The target was a glutathione S-transferase from Pseudomonas.

Target sequence: MDQWIDWQATDLNKSWGYAFMSLVRHSVAHQDPDALAAGCRQWNRHMEILDRQLDATGAYVSGSEFSLADIPIGLSVNRWFETPLSHPDFPAVKAYYERLSERPGYRLHGRNGTP

Starting binder sequence: DEKEIEKEIEKIFKEFKKFGLFDEDEVEKKYKKFKKASTDYEAIQKFAKELFKVFEKALKKKKYKKKDREELIEIFEKLFFILEAVMAFILAKQ

Predicted complex (target, then binder):
């Protein structure tokens, strides 16, 4: 559980910054096409790691049952889906997003229509 | 927006007091710690992890009724939404 929280807060969160600033905030400082492509590629590489983990567990990030680690991870999944980059087909991540959406707290605070 | 976020965090910490996670002194200490940490990514990350461990320990040791447990988890989801938004904002400025 701590591994996934640490990974989310460091590696995953550092991977989306350029793409988010370019595609969501439209920052003039973040419009270099090569940097944007690299940022999107790096973000998608981290989302692929998550997809493999969720495929292995079949349900939630730490195993078959919801844990507190799914709270920060679920927020990161929503940011990825709500940001207009190219989204590879990550079926375990997509299923996870819908599974979390069955929870009222996630519908209210996590998947709230904003990146 | 900054003032609104701070008000929401203070409100959440007062709810944690209601559930027995914090006493009155701890509410004030954690709120001040949040305000100091909210401009530095490593500080806010460490603060979030500290809160995560407090919440995890409380759920394991304290006997909440099912309704109260579910309500507390939902409050924690709101808290982490705010903390992640602050982390995202700090990272985006770097």
């Amino acid at each position: 559980m701590d591994q996934w929280i640490d990974w989310q807060a460091t590696d995953l969160n550092k991977s989306w910054g350029y793409a988010f600033m370019s595609l969501v905030r439209h920052s003039v400082a973040h419009q270099d096409p090569d940097a944007l492509a690299a940022g999107c590629r790096q973000w998608n590489r981290h989302m692929e790691i998550l997809d493999r983990q969720l495929d292995a567990t079949g349900a939630y990030v730490s195993g078959s049952e919801f844990s507190l680690a799914d709270i920060p991870i679920g927020l990161s999944v929503n940011r990825w889906f709500e940001t207009p980059l190219s989204h590879p087909d990550f079926p375990a991540v997509k299923a996870y997003y819908e599974r979390l959406s069955e929870r009222p707290g996630y519908r209210l605070h996590g998947r709230n229509g904003t990146p | 927006d900054e003032k609104e976020i701070e008000k929401e965090i203070e409100k959440i910490f007062k709810e944690f007091k209601k559930f027995g996670l914090f006493d009155e002194d701890e509410v004030e200490k954690k709120y001040k710690k949040f305000k100091k940490a909210s401009t530095d990514y490593e500080a806010i990350q460490k603060f979030a992890k500290e809160l995560f461990k407090v919440f995890e320990k409380a759920l394991k040791k304290k006997k909440y009724k099912k309704k109260d447990r579910e309500e507390l988890i939902e409050i924690f989801e709101k808290l982490f939404f705010i903390l992640e938004a602050v982390m995202a904002f700090i990272l985006a400025k770097q």

Every complex described here was modeled, and every binding outcome was predicted from those models rather than measured.

## Step 1: A88V

The first substitution, A88V in binder helix 4, had a positive predicted effect. Ala88 had rested against the target's Trp16, whereas valine reached both Trp16 and Phe20. The branched side chain probably covered this aromatic patch more fully, although contacts also shifted elsewhere, including a new hydrogen bond from binder Gln45 to target Asn13. The variant became the working design.

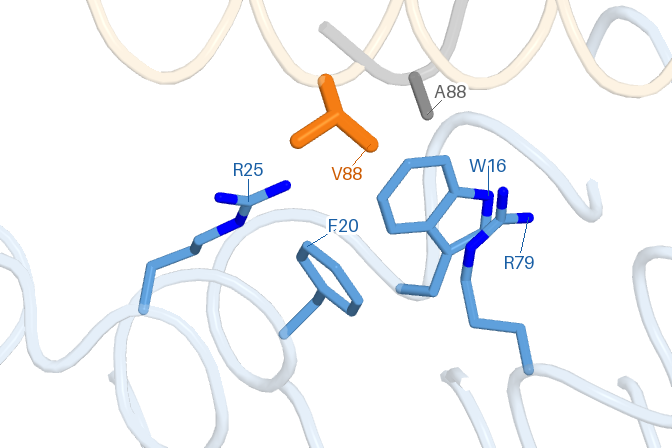
A88V beside target Trp16 and Phe20, with the old side chain in gray, the new one in orange and target residues in blue. Dashes in these pictures mark polar contacts in a single prediction; the discussion ignores those that don't recur across predictions.

## Step 2: A92K

One turn farther along helix 4, A92K left predicted affinity essentially unchanged. Alanine had only grazed the target's Met21, and the longer lysine lay against it. The added contact brought no evident benefit, and Ala92 stayed.

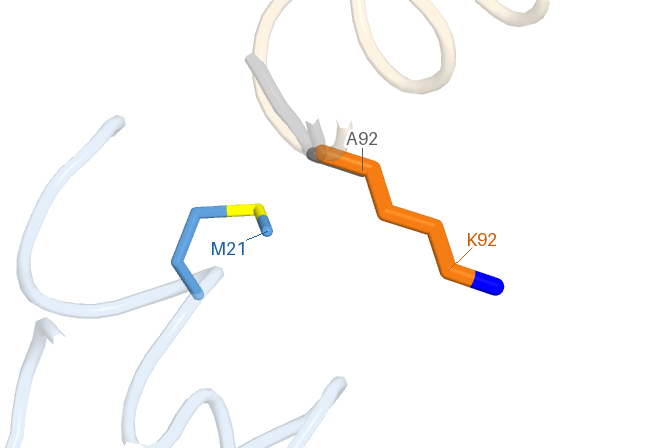
A92K beside target Met21.

## Step 3: E56W/V88T

The double substitution E56W/V88T was inferior to the working design by the score and was dropped. In helix 3, Trp56 removed a negative charge near the target's Asp2 and touched its Met1 as well as Leu68. Binder Thr88 still met target Trp16 and Phe20, but brought a hydroxyl to that aromatic patch. The hydrogen bond from binder Gln45 to target Asn13 also disappeared. Either substitution could have been responsible.

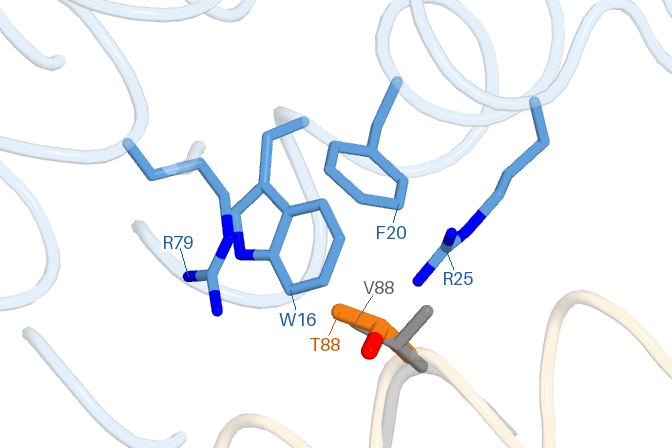
V88T beside target Trp16 and Phe20.

## Step 4: E84H

Predicted affinity was lower with E84H, in helix 4. Glu84 had formed a salt bridge with target Arg79 and a hydrogen bond with target Gln8. Histidine kept only the packing against target Leu75, suggesting that its largely neutral, less flexible side chain could not serve those polar partners. Glu84 was retained.

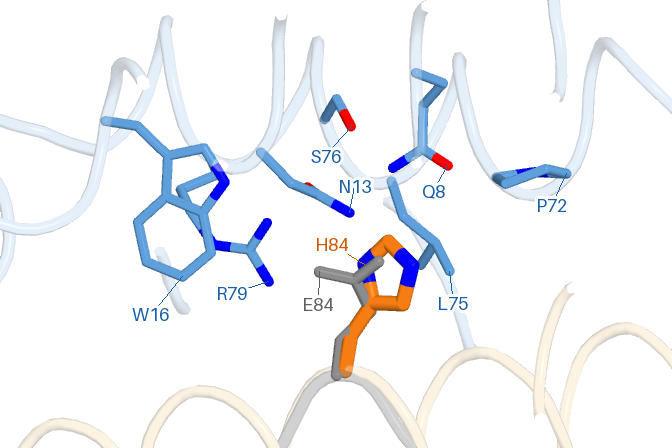
E84H among target Gln8, Leu75 and Arg79.

## Step 5: E77A

E77A, also in helix 4, had a strongly negative predicted effect and was rejected. Glu77 had lain against the target's Ile71, Gly105 and His109, paired with its Arg103 and hydrogen-bonded to the backbone of its Tyr106. Alanine preserved only the Ile71 contact. Because the truncation removed charge and reach together, it could not show which mattered more.

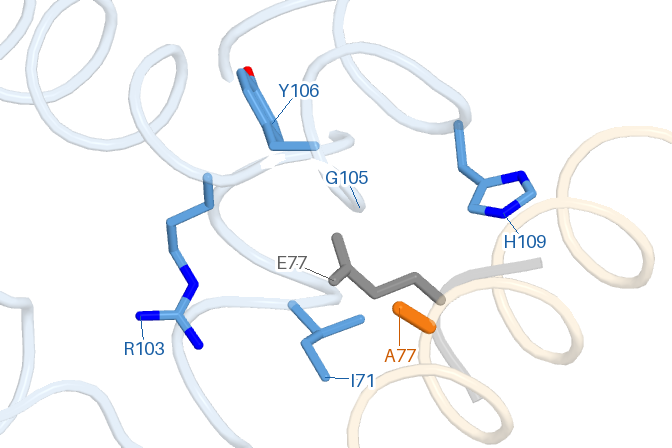
E77A among target Ile71, Arg103 and Tyr106.

## Step 6: E77N

A polar replacement at the same site, E77N, was far inferior by the score. Asparagine touched target Ile71 and found a hydrogen bond to the backbone of target Gly105, but lost glutamate's links to Arg103 and Tyr106. A short, neutral amide apparently could not stand in for the carboxylate, so Glu77 remained.

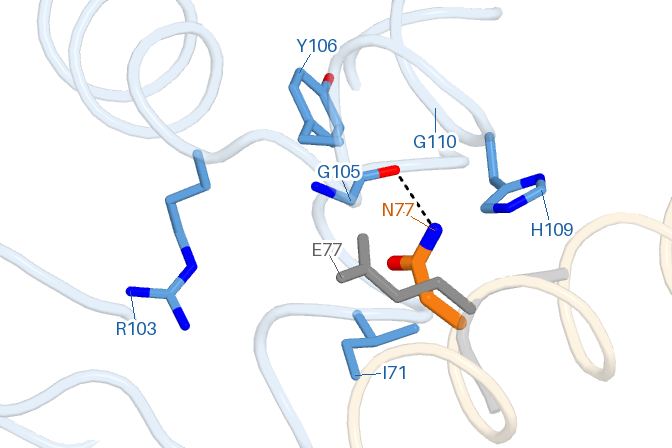
E77N near target Ile71, Arg103 and Gly105.

## Step 7: A85Q

With A85Q in helix 4, predicted affinity was higher. Ala85 had made no consistent contact, and glutamine only brushed the target's Arg25 and Thr114. Nearby, binder Phe81 gained packing against Thr114, while binder Glu56 lost touch with target Leu68. These small changes did not clearly explain the gain. A85Q joined A88V in the working design.

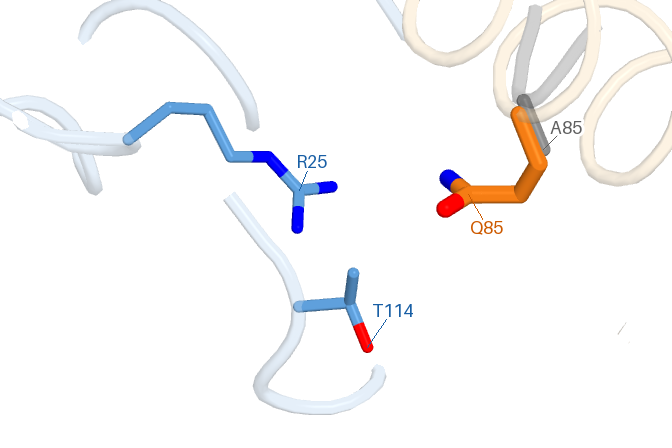
A85Q near target Arg25 and Thr114.

## Step 8: E77K

The charge reversal E77K gave much lower predicted affinity and was discarded. Of glutamate's partners on the target, lysine retained only Ile71, and its positive charge was presumably unwelcome near Arg103. Binder Lys78 and Phe81 also lost packing, and new contacts farther along the helix did not make up the difference.

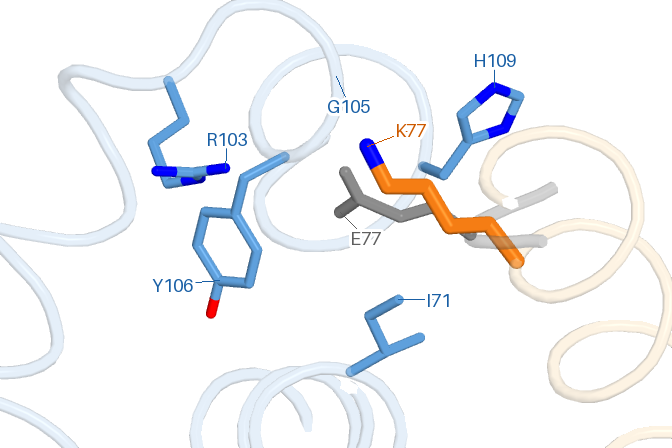
E77K near target Ile71 and Arg103.

## Step 9: E84Q

E84Q was level with the working design by the score. Glutamine kept the packing on target Leu75 and exchanged the salt bridge to target Arg79 for a hydrogen bond. Read alongside E84H, this suggested that position 84 needed a polar link to the arginine but not necessarily a charge. The substitution was not adopted.

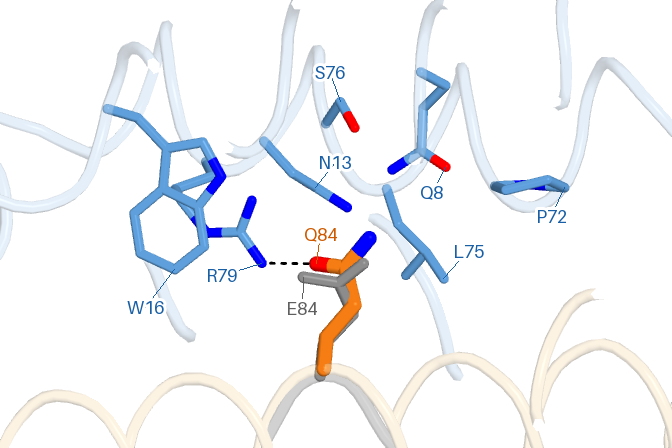
E84Q beside target Leu75 and Arg79.

## Step 10: E56R

In helix 3, the predicted effect of E56R was neutral. Glu56 had sat close to the like charge of target Asp2. Arginine turned that pairing into a salt bridge and touched target Leu68 in addition to Met1. The contacts looked more favorable than the outcome, perhaps because water-exposed ion pairs often contribute little. Glu56 stayed.

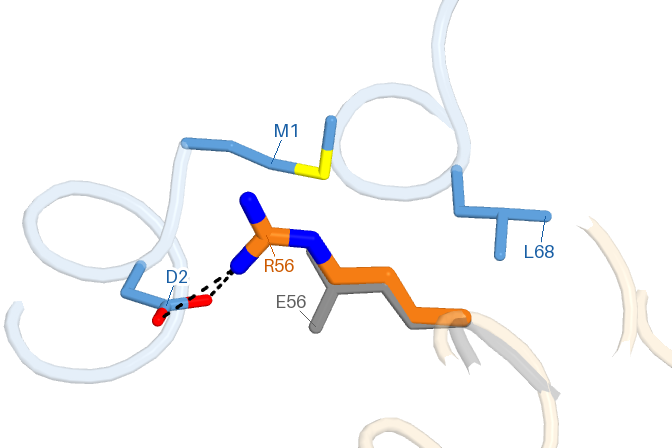
E56R beside target Met1, Asp2 and Leu68.

## Step 11: Q45W

Q45W, earlier in helix 3, lowered predicted affinity and was set aside. Gln45 had hydrogen-bonded to target Asn13 and the backbone of target Ala9, whereas tryptophan merely leaned on Ala9. Binder Tyr41, Glu77 and Phe81 also lost contacts, so the cost may have come from the bulky ring disturbing the wider fit as well as from the missing hydrogen bonds.

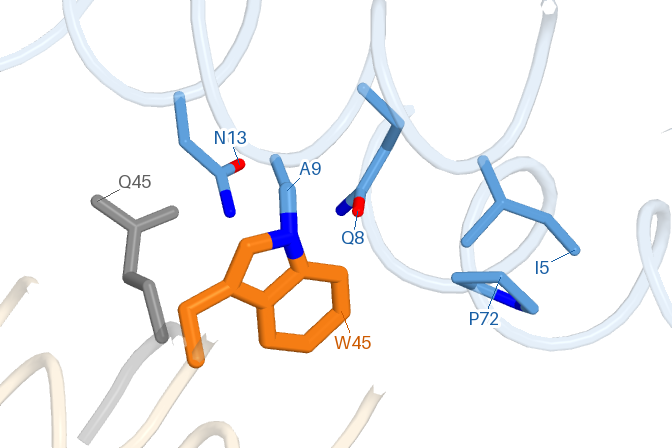
Q45W near target Ala9 and Asn13.

## Step 12: F76D

The predicted effect of F76D, in helix 4, was strongly negative. Phe76 had packed against the target's Leu68 and Ile71. The aspartate variant could not be placed reliably on the target, leaving its contacts unknown. A plausible cause was the cost of burying a charge against nonpolar side chains. Phe76 was kept.

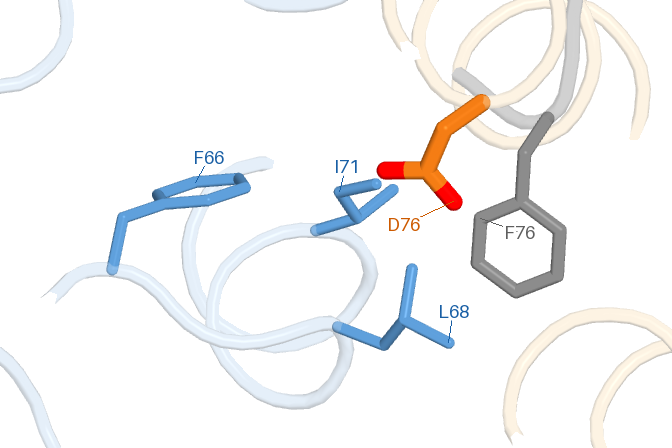
F76D, with the variant overlaid on the earlier pose, near target Phe66, Leu68 and Ile71.

## Step 13: E77A

E77A was tried again, now with Gln85 present, and was far inferior by the score. Alanine once more touched only target Ile71, and binder Phe81 lost its packing on target Leu75 and Thr114. The gain from A85Q had not made the glutamate dispensable, and the working design stood.

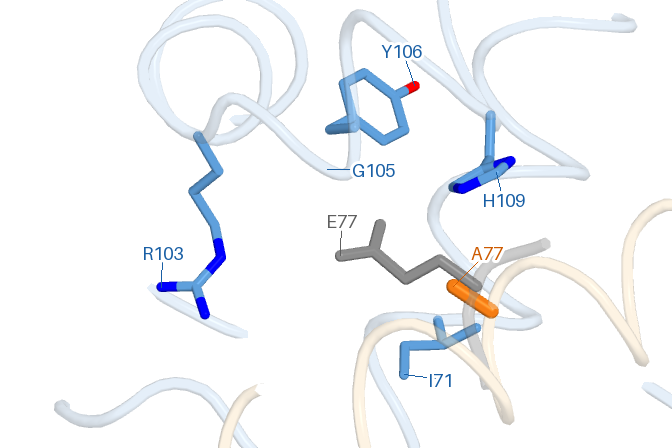
E77A near target Ile71, Arg103 and His109.

## Step 14: E77L

Predicted affinity was much lower with E77L, which was not kept. Leucine packed against the target's Ile71, Gly105 and Tyr106, and binder Glu70 took up a salt bridge with target Arg103. Neither nonpolar bulk nor an acid supplied from another position seemed able to replace Glu77.

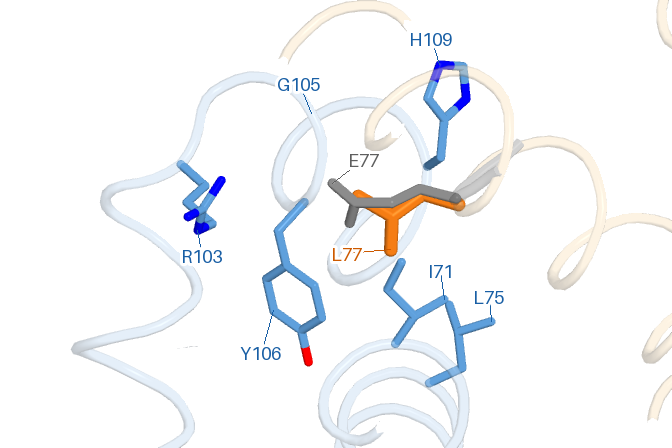
E77L among target Ile71, Arg103, Gly105 and Tyr106.

## Step 15: E74Y

E74Y, in helix 4, had a negative predicted effect. Glu74 had only skimmed the target, while tyrosine settled against target Gly105 and Leu108. However, binder Glu77 lost contact with target His109, and binder Phe81 with target Leu75 and Thr114. The ring may have gained its own contacts at its neighbors' expense, and Glu74 was retained.

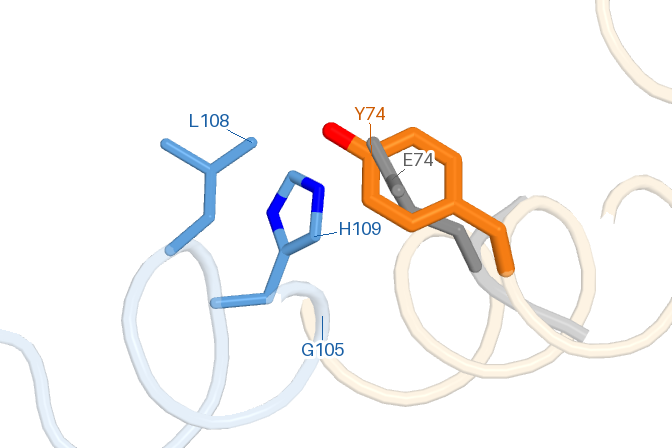
E74Y beside target Gly105, Leu108 and His109.

## Step 16: F76V

F76V made no appreciable difference to predicted affinity and was not carried forward. Valine kept target Ile71 but no longer reached Leu68, while binder Ile73 picked up target Phe66. The contrast with aspartate suggested that nonpolar character mattered more than size here. Binder Tyr41 and Gln45 also lost their hydrogen bonds to target Asn13, apparently a tolerable loss.

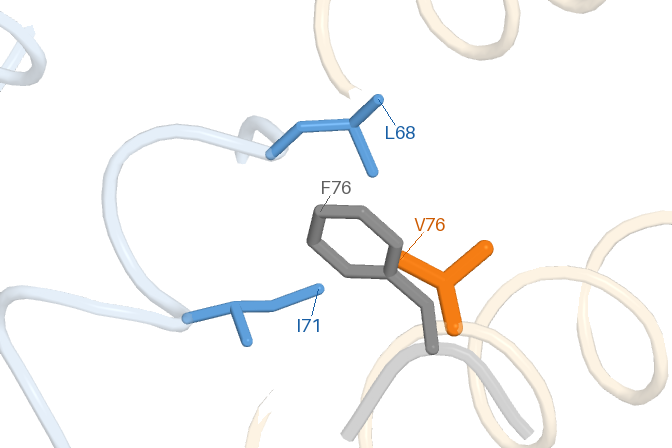
F76V beside target Leu68 and Ile71.

## Step 17: E77M

E77M was inferior by the score, though less severely than the other replacements at this site. Methionine spread across the target's Phe66, Ile71, Gly105 and Tyr106, and binder Glu70 again paired with target Arg103. Since leucine had shown that same salt bridge, the milder penalty more likely reflected methionine's flexible reach. Glu77 remained in place.

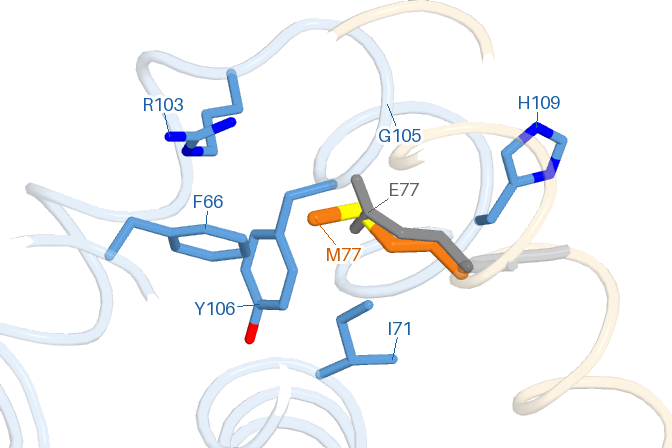
E77M among target Phe66, Ile71, Arg103 and Tyr106.

## Step 18: F52W/E84W

F52W/E84W, which put a tryptophan in each of helices 3 and 4, gave lower predicted affinity. The binder adopted a different pose. Its residue 52 kept target Leu68 but exchanged Ile5 and Ala69 for Ser67. Its residue 84 lost the salt bridge to target Arg79 and lay on target Leu68, Ile71, Pro72 and Leu75. The original pose may not have accommodated the added bulk, but neither substitution was tested alone, and both were dropped.

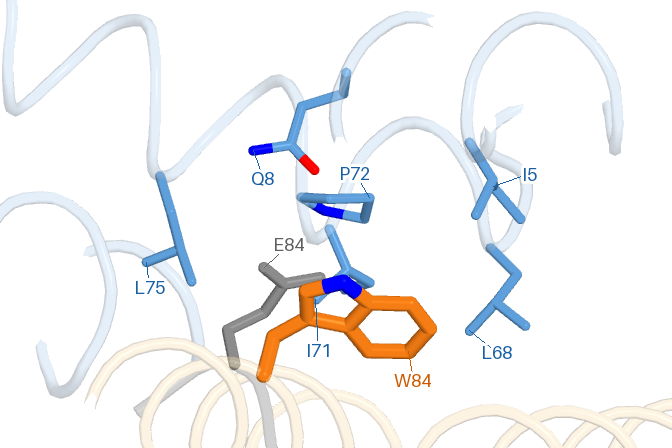
E84W, with the old binder overlaid on the new pose, near target Leu68, Ile71, Pro72 and Leu75.

## Step 19: F80W/F81K

The adjacent helix 4 substitutions F80W/F81K were superior to the working design by the score. Phe80 had touched target Pro72, and tryptophan extended this contact to target Ile5 and Leu75. Binder Lys81 gave up phenylalanine's packing on target His109 and Asn112 but kept Leu75, and it hydrogen-bonded to the target backbone at Gly110 and Thr114 and to the Thr114 side chain.

Binder Glu77 lost its links to target Tyr106 and His109 while keeping the Arg103 salt bridge. Broader packing, new hydrogen bonds or both could have produced the gain, and the pair was adopted together.

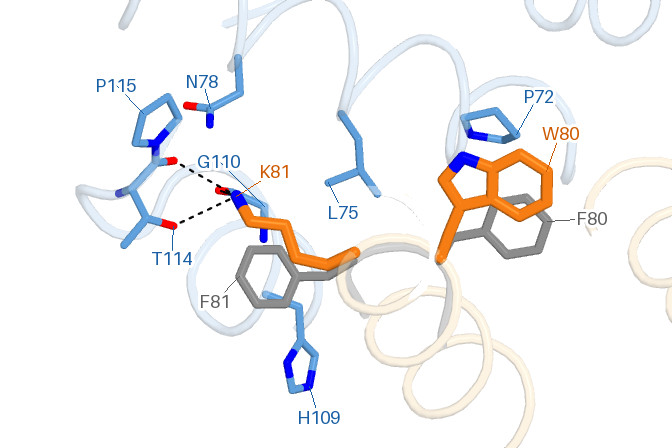
F80W/F81K among target Pro72, Leu75, Gly110 and Thr114.

## The resulting design

The best design carried F80W/F81K/A85Q/A88V. It was far superior to the starting binder by the score, and its interface was modeled with confidence.

Final binder sequence: DEKEIEKEIEKIFKEFKKFGLFDEDEVEKKYKKFKKASTDYEAIQKFAKELFKVFEKALKKKKYKKKDREELIEIFEKLWKILEQVMVFILAKQ

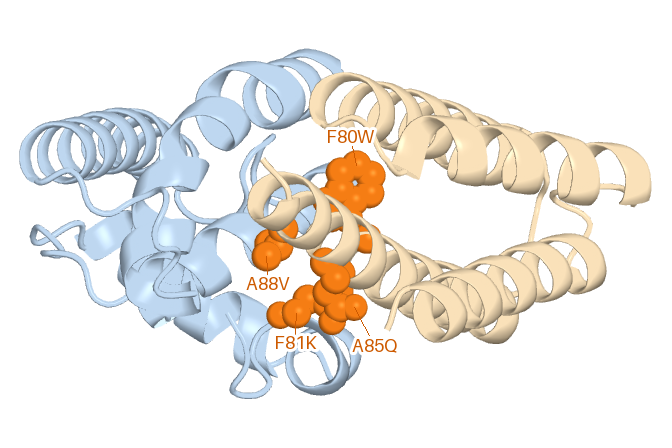
The whole final complex, with the target in pale blue, the binder in pale orange and side chains that differ from the start as orange spheres.

## What this target wanted from a binder

The predictions favored a nonpolar center on binder helices 3 and 4, where Phe52, Phe55, Leu59, Phe76 and Trp80 covered the target's Ile5, Leu68, Ala69, Ile71, Pro72 and Leu75. Binder position 76 tolerated a smaller hydrophobic residue but not aspartate. At a second patch, around target Trp16 and Phe20, valine was preferred to alanine at binder position 88.

Among the polar positions, the clearest preference was for glutamate at binder position 77, facing target Arg103, since every replacement tried there lowered predicted affinity. Position 84 accepted glutamate or glutamine as a partner for target Arg79. Glutamine was favored over tryptophan at position 45 and, for less clear reasons, over alanine at 85. Lysine at 81, hydrogen-bonding to the target's C-terminal loop, was favored in combination with binder Trp80.

The predictions argued against giving up the polar links from positions 77 and 84 to the target's arginines, and against adding aromatic bulk indiscriminately, as at positions 45 and 74. Extra contacts from Arg56 or Lys92 on the binder earned nothing, so a new contact alone was no assurance of higher predicted affinity.